Side-chain replacements in a nanobody against an Enterobacter bugandensis DUF1883 protein

A binder for this site on the DUF1883 domain-containing protein of Enterobacter bugandensis has to cover aromatic and aliphatic side chains while accommodating the glutamates, serines and backbone groups scattered among them. Burying the nonpolar surface is generally favorable, but polar groups that lose their water need new partners. The complexes described here were modeled, and every binding outcome is a prediction drawn from them rather than a measurement.

Target sequence: MDNVVAEKLFLKENDGVRVNSNDRCAIFLLNDFELNSFISALKRGMLTPVYQSTPVEVFSPSSEIWNVVICFQGAARKIRFNMERIESLD

Starting nanobody (VHH) sequence: QVQLQESGGGLVQPGGSLRLSCAASGFGFHVLFNRWYRQAPGEEREFVAFINNFIRRINYADSVKGRFTISRDNGKNTLYLQMNSLKPEDTAVYFCVAIFSDGYMSWGQGTQVTVSS

The two are predicted to dock like this:
């Protein structure tokens, strides 16, 4: 079940990511430890993301390398998406 | 929506201790994770600690490992940061963060910690 994709990306504080897709999704910004913790909880059935219609946006709380984790609902037969960076003006 | 409020900051001497609290209130979604961040004047925000509320997985920044302890009281919906062996370089505004099941992040307003003689 591969409704989850992850990509490492450096984001400055307050910069963001926008995802457009033919499927509903949720986006999480997680470091490596947090990602392992998140995947463990998902595999154990202890959490279920709340999926939203795209575009979905998330903004970085600090300047660091993130795992940008996109969780798709999986309703589309073939998931198509793109990911754009959002630069903060302030 | 969920509102976060930090408390417990103050002035303390080097080697001292403080316990920060972050109370969550309001109609909530499921909080998946909590983090503490800090920001010193003229610097960017710095990660301090993380807790996964479901499987009790915890991580710390190297600079605070062994001195700070993150915990959560589920009965009171309150996040804590126990800070021991405080140093002047720990001086900062400390923020708590909640990450929800849709990926949204909510922030507290921050509480000042000052470590000085």
């Amino acid at each position: 079940m591969d409704n989850v994709v992850a990509e490492k990306l450096f984001l400055k504080e307050n910069d963001g990511v926008r995802v457009n897709s033919n499927d509903r999704c949720a986006i999480f910004l997680l470091n490596d430890f947090e990602l392992n913790s998140f995947i463990s909880a998902l595999k154990r059935g202890m959490l279920t993301p709340v999926y939203q219609s795209t575009p979905v946006e998330v903004f970085s709380p600090s300047s660091e390398i993130w795992n940008v984790v996109i969780c798709f609902q999986g309703a589309a037969r073939k998931i198509r998406f793109n990911m754009e960076r959002i630069e903060s003006l302030d | 929506q969920v509102q976060l409020q930090e408390s417990g900051g103050g002035l303390v001497q080097p080697g001292g201790s403080l316990r920060l609290s972050c109370a969550a209130s309001g109609f909530g979604f499921h909080v998946l994770f909590n983090r503490w961040y800090r920001q010193a004047p003229g610097e960017e925000r710095e990660f301090v600690a993380f807790i996964n509320n479901f499987i009790r997985r915890i991580n710390y920044a190297d600079s605070v490992k062994g001195r700070f302890t993150i915990s959560r009281d589920n009965g009171k919906n309150t996040l804590y940061l126990q800070m021991n062996s405080l140093k002047p370089e720990d001086t900062a505004v400390y923020f708590c963060v909640a990450i929800f099941s849709d990926g949204y992040m909510s922030w507290g307003q921050g509480t000042q910690v000052t470590v000085s003689s």

Residues are numbered sequentially along each chain, not by an antibody scheme. The starting nanobody met the target with all three complementarity-determining regions (CDRs) and part of its framework. It served as the current lead until a design surpassed it, and each design was made from, and compared with, the lead of the time.

1. Serine in place of Phe33 and lysine in place of Arg35 in CDR1, with serine in place of Asn52 in CDR2, were predicted to be strongly deleterious. In the lead, binder Phe33 lay against target Leu30 and Phe38, Arg35 formed a salt bridge with target Glu34, and Asn52 hydrogen-bonded to target Ser37. The variant could not be placed reliably, and this design alone did not reveal which replacement was responsible.

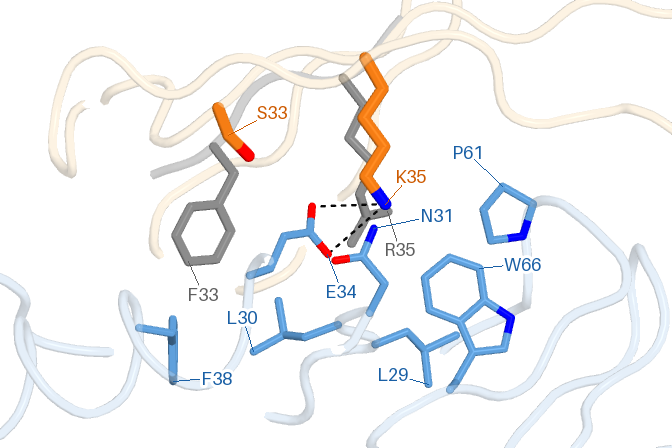
Lysine in place of Arg35 and serine in place of Phe33, with old side chains gray, new ones orange and target residues, including Leu30, Glu34 and Phe38, blue. Here and below, any dashes link polar atoms that lie close in one sampled model; a bond that most other predictions lack is treated as absent in the text.

2. A design with leucine in place of Phe33 in CDR1 and, in CDR3, asparagine in place of Asp102 and threonine in place of Met105 was inferior by the score. The nanobody adopted a different pose, in which neither Leu33 nor Thr105 held a steady contact. Position 102 left target Val50 and only grazed target Ser37 and Ala41. Shrinking two hydrophobic side chains at once may have unsettled the original arrangement.

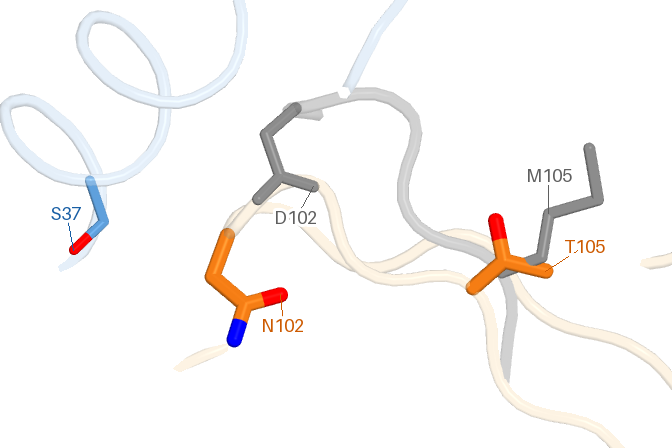
Asparagine in place of Asp102 and threonine in place of Met105, with target Ser37 and the old binder laid onto the new pose.

3. Tyrosine in place of Met105 had a negative predicted effect. The methionine had rested on target Leu29 and Pro61; tyrosine kept the proline contact and exchanged the leucine packing for a hydrogen bond to that residue's backbone. The new bond apparently did not repay the cost of fitting a rigid ring where a flexible chain had been.

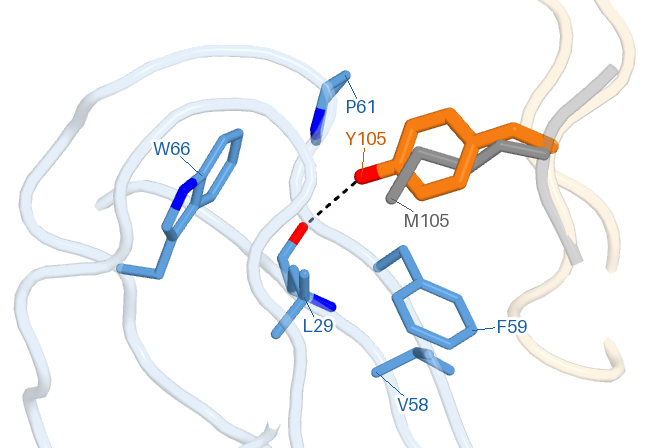
Tyrosine in place of Met105, beside target Leu29, Phe59 and Pro61.

4. Leucine in place of Arg35 was predicted to be severely damaging. Besides pairing with target Glu34, this CDR1 arginine had hydrogen-bonded to the backbone of target Leu29 and lain against target Trp66. Leucine can supply neither the charge nor the side-chain hydrogen bond, which probably explains why no dependable pose emerged.

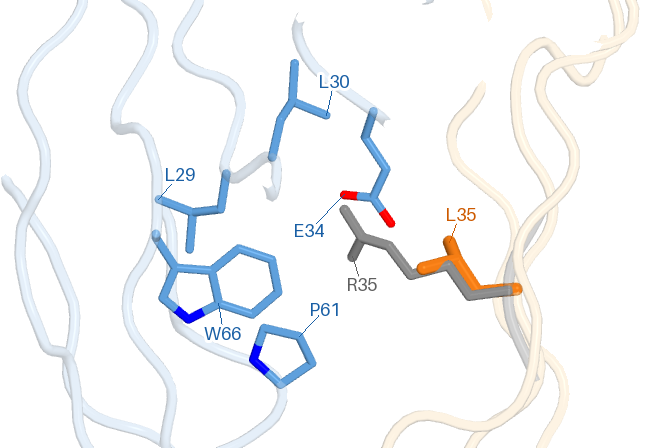
Leucine in place of Arg35, laid onto the earlier pose, with target Leu29, Glu34 and Trp66.

5. With arginine in place of Asn52, tryptophan in place of Phe100 and glutamate in place of Asp102, the nanobody was far less likely to bind, by the model. The original residues had, respectively, bonded to target Ser37, brushed target Phe28 and rested on target Val50. All three replacements added bulk, so crowding was plausible, but the pose was too uncertain to locate any clash.

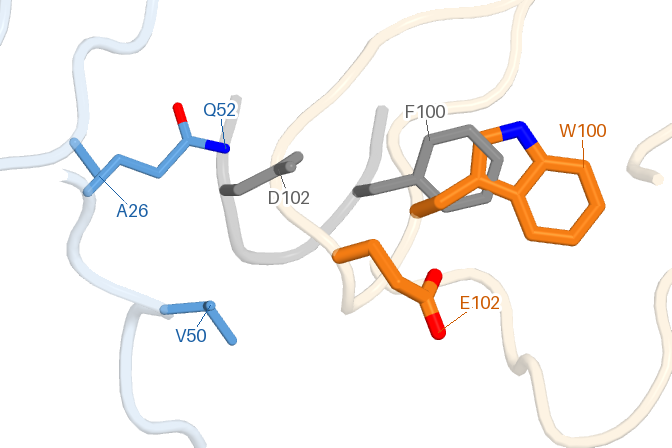
Glutamate in place of Asp102 and tryptophan in place of Phe100, laid onto the earlier pose near target Ala26, Val50 and Gln52.

6. Leucine in place of Ile55 in CDR2 was predicted to be neutral. Isoleucine had contacted target Ser37, whereas leucine also reached target Ser40, Arg44 and Met46. The wider reach of this equally sized side chain brought no evident advantage, and the replacement was not carried forward.

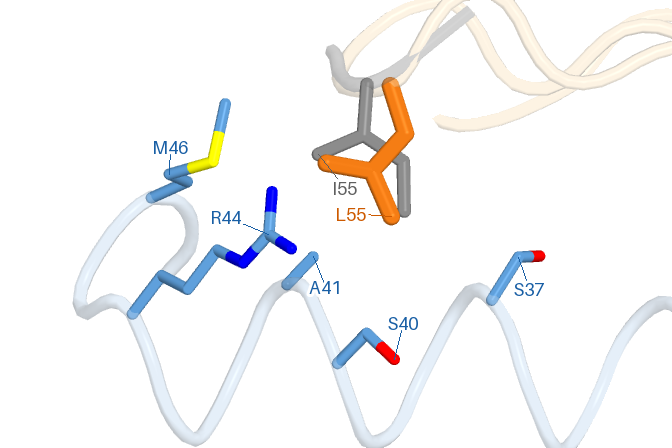
Leucine in place of Ile55, with target Ser37, Ser40, Arg44 and Met46.

7. The predicted effect of methionine in place of Gly103 was strongly negative. This CDR3 glycine had sat just within reach of target strand residues Ile27, Phe28 and Val58, and the variant had no well-defined placement. There may have been too little room for a side chain, or the loop may have needed a backbone conformation that glycine adopts most easily.

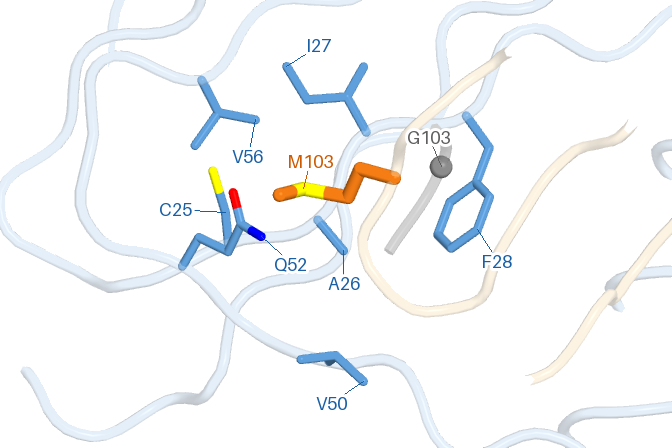
Methionine in place of Gly103, near target Ile27, Phe28, Val50 and Val56.

8. Phenylalanine in place of Met105 was predicted to be deleterious. The ring retained target Pro61 and reached target Phe59, but gave up the contact with target Leu29. Together with the tyrosine result, this suggested that aromatic bulk suited the position poorly, with or without a hydroxyl group.

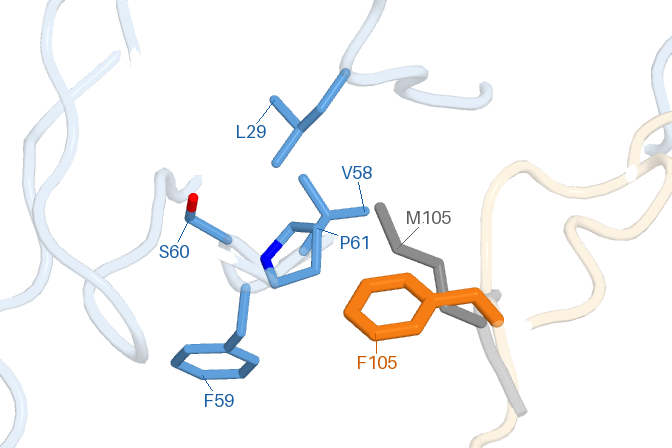
Phenylalanine in place of Met105, beside target Leu29, Phe59 and Pro61.

9. Combining leucine in place of Arg35, leucine in place of Ile58 and alanine in place of Gly103 gave a design far inferior by the score. No reliable complex was obtained. Binder Ile58, in CDR2, had only skimmed target Phe33, and the glycine's contacts were similarly light. Losing the arginine's polar interactions could have sufficed, as in design 4, so little could be learned about the other replacements.

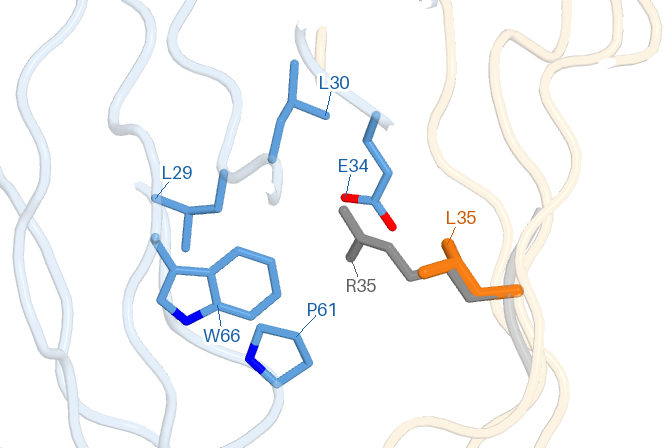
Leucine in place of Arg35, superimposed on the earlier pose, with target Leu29, Leu30, Glu34 and Trp66.

10. Leucine in place of Ile58, alanine in place of Ser101 and threonine in place of Gly103 were together predicted to be damaging. Binder Ser101 had shared a backbone-to-backbone hydrogen bond with target Val50, which alanine could in principle preserve. A branched side chain at position 103 was therefore a reasonable suspect, although the replacements were not separated and the pose was uncertain.

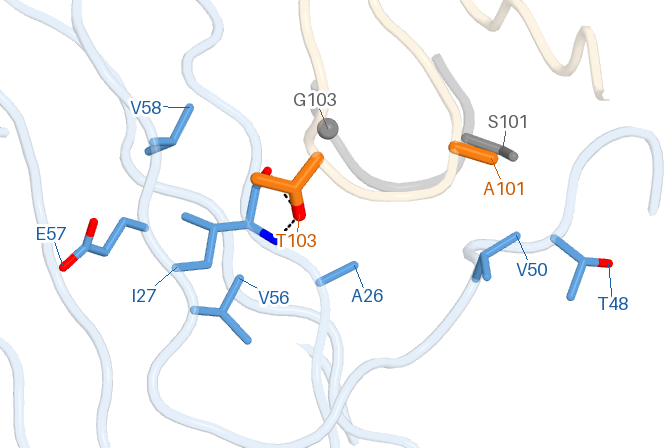
Threonine in place of Gly103 and alanine in place of Ser101, with target Ile27, Val50 and Val58.

11. Threonine in place of Asp102 was predicted to be strongly beneficial. Threonine kept the contact with target Val50 and added target Gln52; elsewhere, binder Ser101 settled against target Val50 and binder Ile55 against target Ala41. A small, uncharged side chain was probably easier than a carboxylate to bury beside a valine. This design became the current lead.

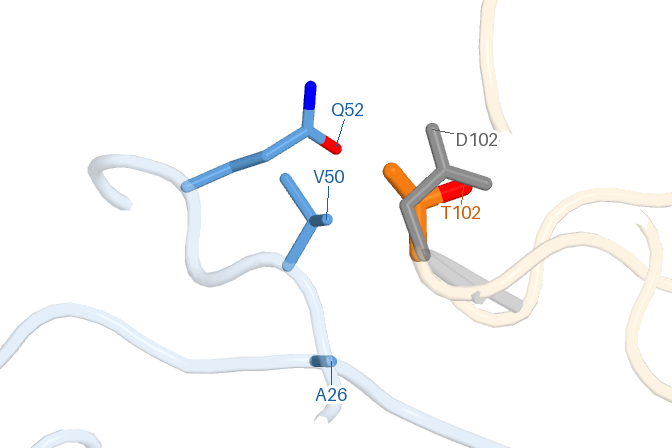
Threonine in place of Asp102, with target Ala26, Val50 and Gln52.

12. Isoleucine in place of Met105 made the nanobody much less likely to bind, by the model. Both residues lay against target Pro61, so the contacts did not explain the loss. One possibility was that branching next to the backbone fitted this end of CDR3 poorly.

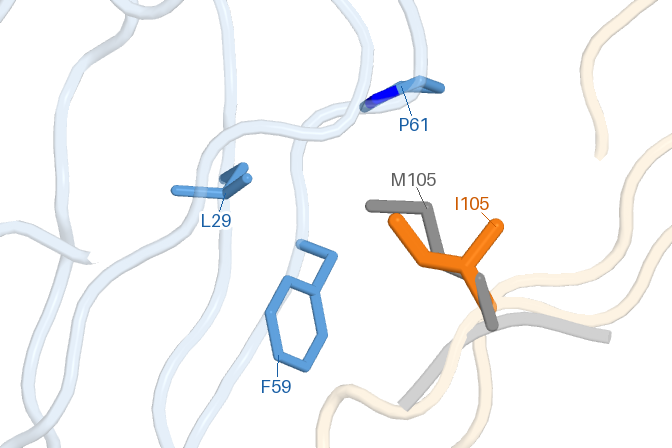
Isoleucine in place of Met105, near target Leu29, Phe59 and Pro61.

13. Lysine in place of Arg35, now on its own, was predicted to be tolerated, with no clear gain. Lysine preserved the salt bridge to target Glu34 but lost the contacts with target Leu29 and Trp66, while binder Phe50 gained one with target Ser37. Set beside the leucine result, this pointed to positive charge as the important property. The current lead kept arginine.

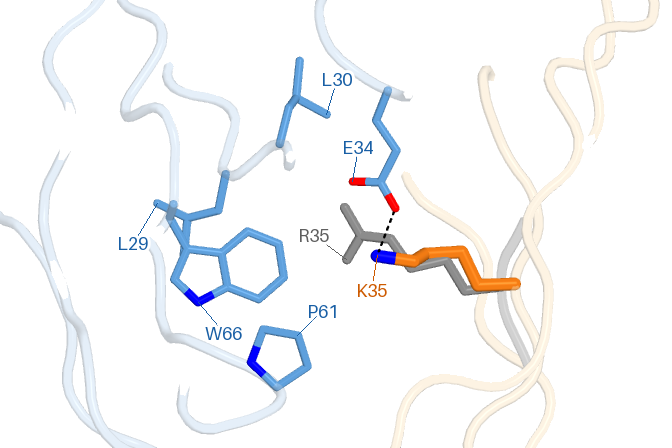
Lysine in place of Arg35, with target Leu29, Glu34 and Trp66.

14. Serine in place of Asn52, also on its own, was superior by the score. Asparagine had hydrogen-bonded to the side chain and backbone of target Ser37, whereas serine made no persistent contact. Binder Phe33 gained target Phe28, binder Ile55 gained target Phe38, and binder Arg57 bonded to the backbone of target Phe33. Meanwhile, binder Phe50 lost target Phe33, and binder Phe54 and Ile55 lost target Met46. The smaller residue may have let CDR2 resettle along the target helix, and it joined Thr102 in the current lead.

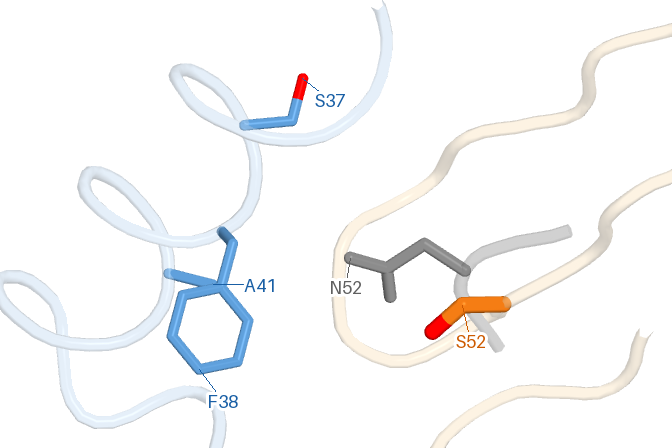
Serine in place of Asn52, beside target Ser37, Phe38 and Ala41.

15. Valine in place of Phe33 in CDR1 was predicted to be highly deleterious. The ring had contacted a hydrophobic cluster of target Phe28, Leu30 and Phe38, and without it the nanobody found no convincing pose. Valine, although nonpolar, was presumably too short to span the cluster. Loss of this ring could also have contributed to the outcomes of designs 1 and 2.

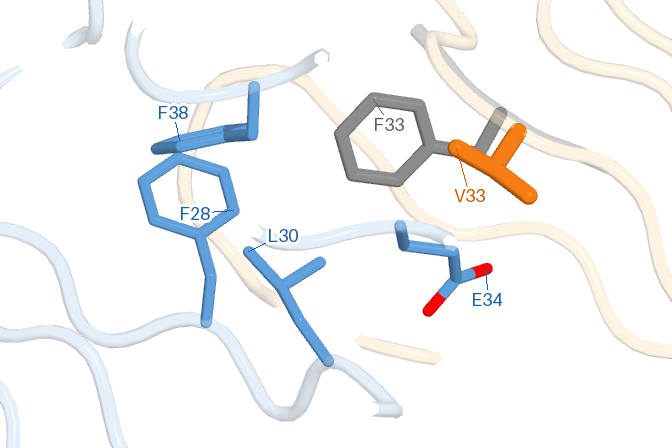
Valine in place of binder Phe33, with target Phe28, Leu30 and Phe38.

16. Aspartate in place of Arg57 in CDR2, with leucine in place of Phe100 and glutamine in place of Tyr104 in CDR3, was predicted to be advantageous. Asp57 stayed against target Phe33, giving up the bond to its backbone but packing and hydrogen-bonding with target Ser37. Leu100, like the phenylalanine, only brushed target Phe28. Gln104 bonded to the backbone of target Glu57, where tyrosine had made no lasting contact. Binder Phe50 and Ile55 regained target Phe33 and Met46, respectively, Ile55 left target Phe38, and binder Ile99 took over from binder Phe33 at target Phe28. The new hydrogen bonds may have helped, but no replacement could be credited separately; all three entered the current lead.

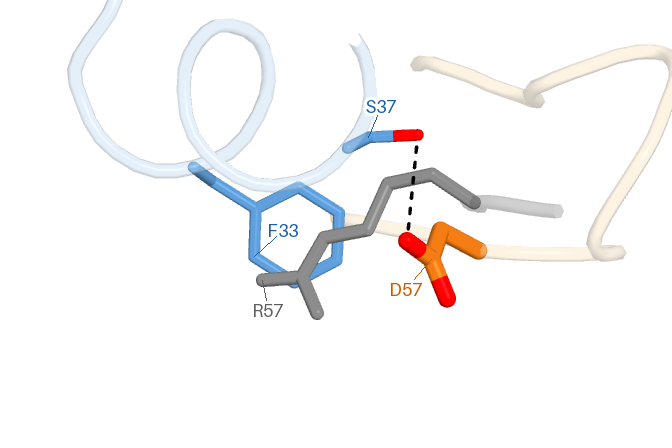
Aspartate in place of Arg57, with target Phe33 and Ser37.

17. Histidine in place of Phe29 in CDR1 left the design about level by the score. Phenylalanine had rested on target Val50, which the smaller, more polar ring scarcely reached. That contact seemed to contribute little, and the current lead was unchanged.

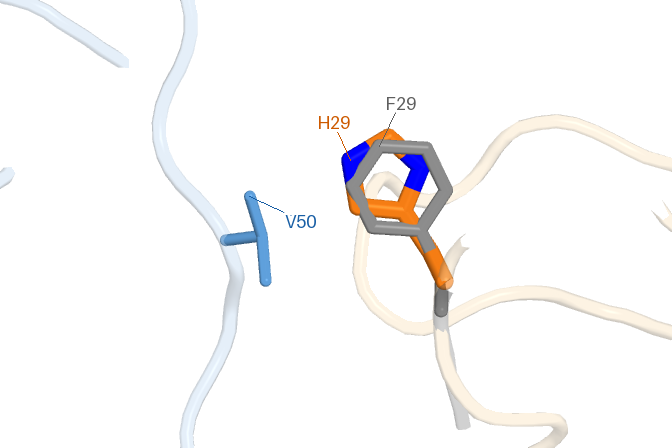
Histidine in place of Phe29, beside target Val50.

18. Isoleucine in place of Phe29, tyrosine in place of Phe54 and alanine in place of Met105 had a neutral predicted effect overall. Tyr54 maintained the CDR2 contact with target Leu47, while Ile29 and Ala105 no longer engaged target Val50 and Pro61, respectively. Unless the replacements offset one another, the methionine contact was dispensable, and the earlier losses at position 105 more likely reflected ill-fitting substitutes. None of the three was retained.

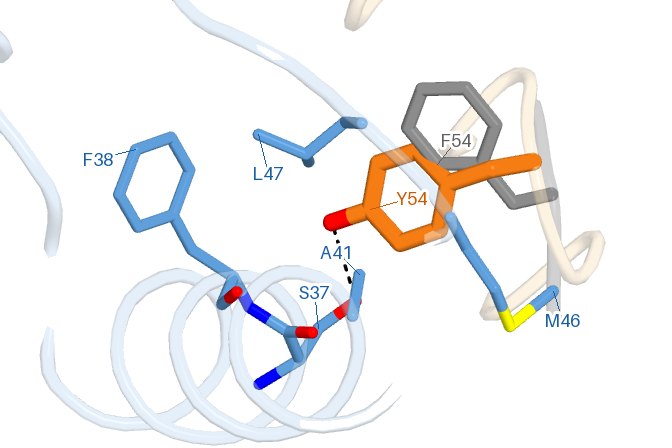
Tyrosine in place of Phe54, near target Phe38, Met46 and Leu47.

19. Valine in place of Thr102 was predicted to be damaging. Valine kept the contact with target Gln52 but lost target Val50, and binder Gln104 lost its bond to the backbone of target Glu57. Because the two side chains are nearly the same shape, the threonine hydroxyl may have helped position the loop, although it made no evident hydrogen bond to the target. The current lead kept threonine.

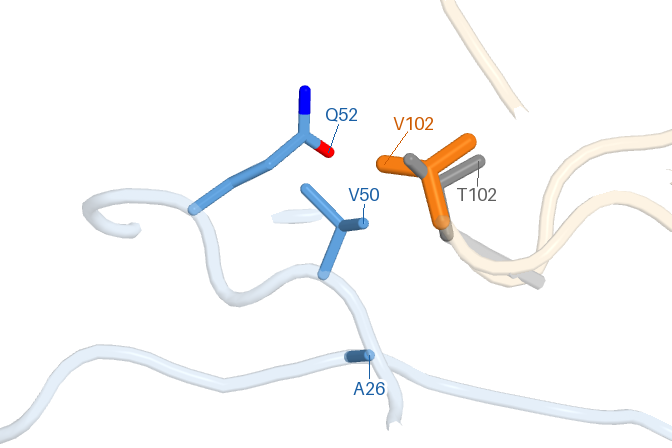
Valine in place of Thr102, with target Ala26, Val50 and Gln52.

The best design overall was design 16, which carried serine in place of Asn52, aspartate in place of Arg57, leucine in place of Phe100, threonine in place of Asp102 and glutamine in place of Tyr104. It was far more likely to bind than the starting nanobody, by the model, and its interface was predicted with confidence.

Final sequence: QVQLQESGGGLVQPGGSLRLSCAASGFGFHVLFNRWYRQAPGEEREFVAFISNFIRDINYADSVKGRFTISRDNGKNTLYLQMNSLKPEDTAVYFCVAILSTGQMSWGQGTQVTVSS

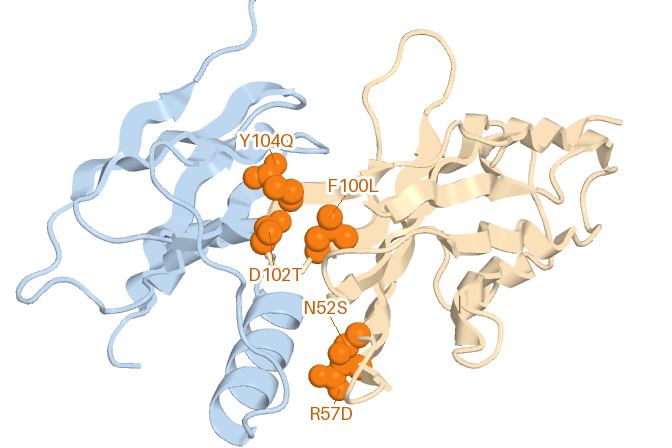
The whole final complex, with the target pale blue, the binder pale orange and side chains that differ from the start as orange spheres.

For this target, the predictions favored two anchors in CDR1: a large aromatic side chain at binder position 33, against target Leu30 and Phe38, and a positive charge at position 35, opposite target Glu34. In CDR2 they favored a small serine at position 52, with the nonpolar residues at 50, 54 and 55 covering the target helix and adjoining loop. Framework residues Tyr37, Arg45 and Trp107 gathered around target Pro61, and Arg45 also formed a salt bridge with target Glu13, but their importance was not tested.

In CDR3, the predictions favored small, polar, uncharged threonine at position 102 and glycine at 103, next to the backbone hydrogen bond between binder Ser101 and target Val50. Binder Asp57, Leu100 and Gln104 were supported only as a set, while positions 29 and 55 accepted the alternatives tried. The changes to avoid, by the model, were shrinking binder Phe33, removing the charge at 35, adding bulk at 103, and placing an aromatic or β-branched side chain at 105.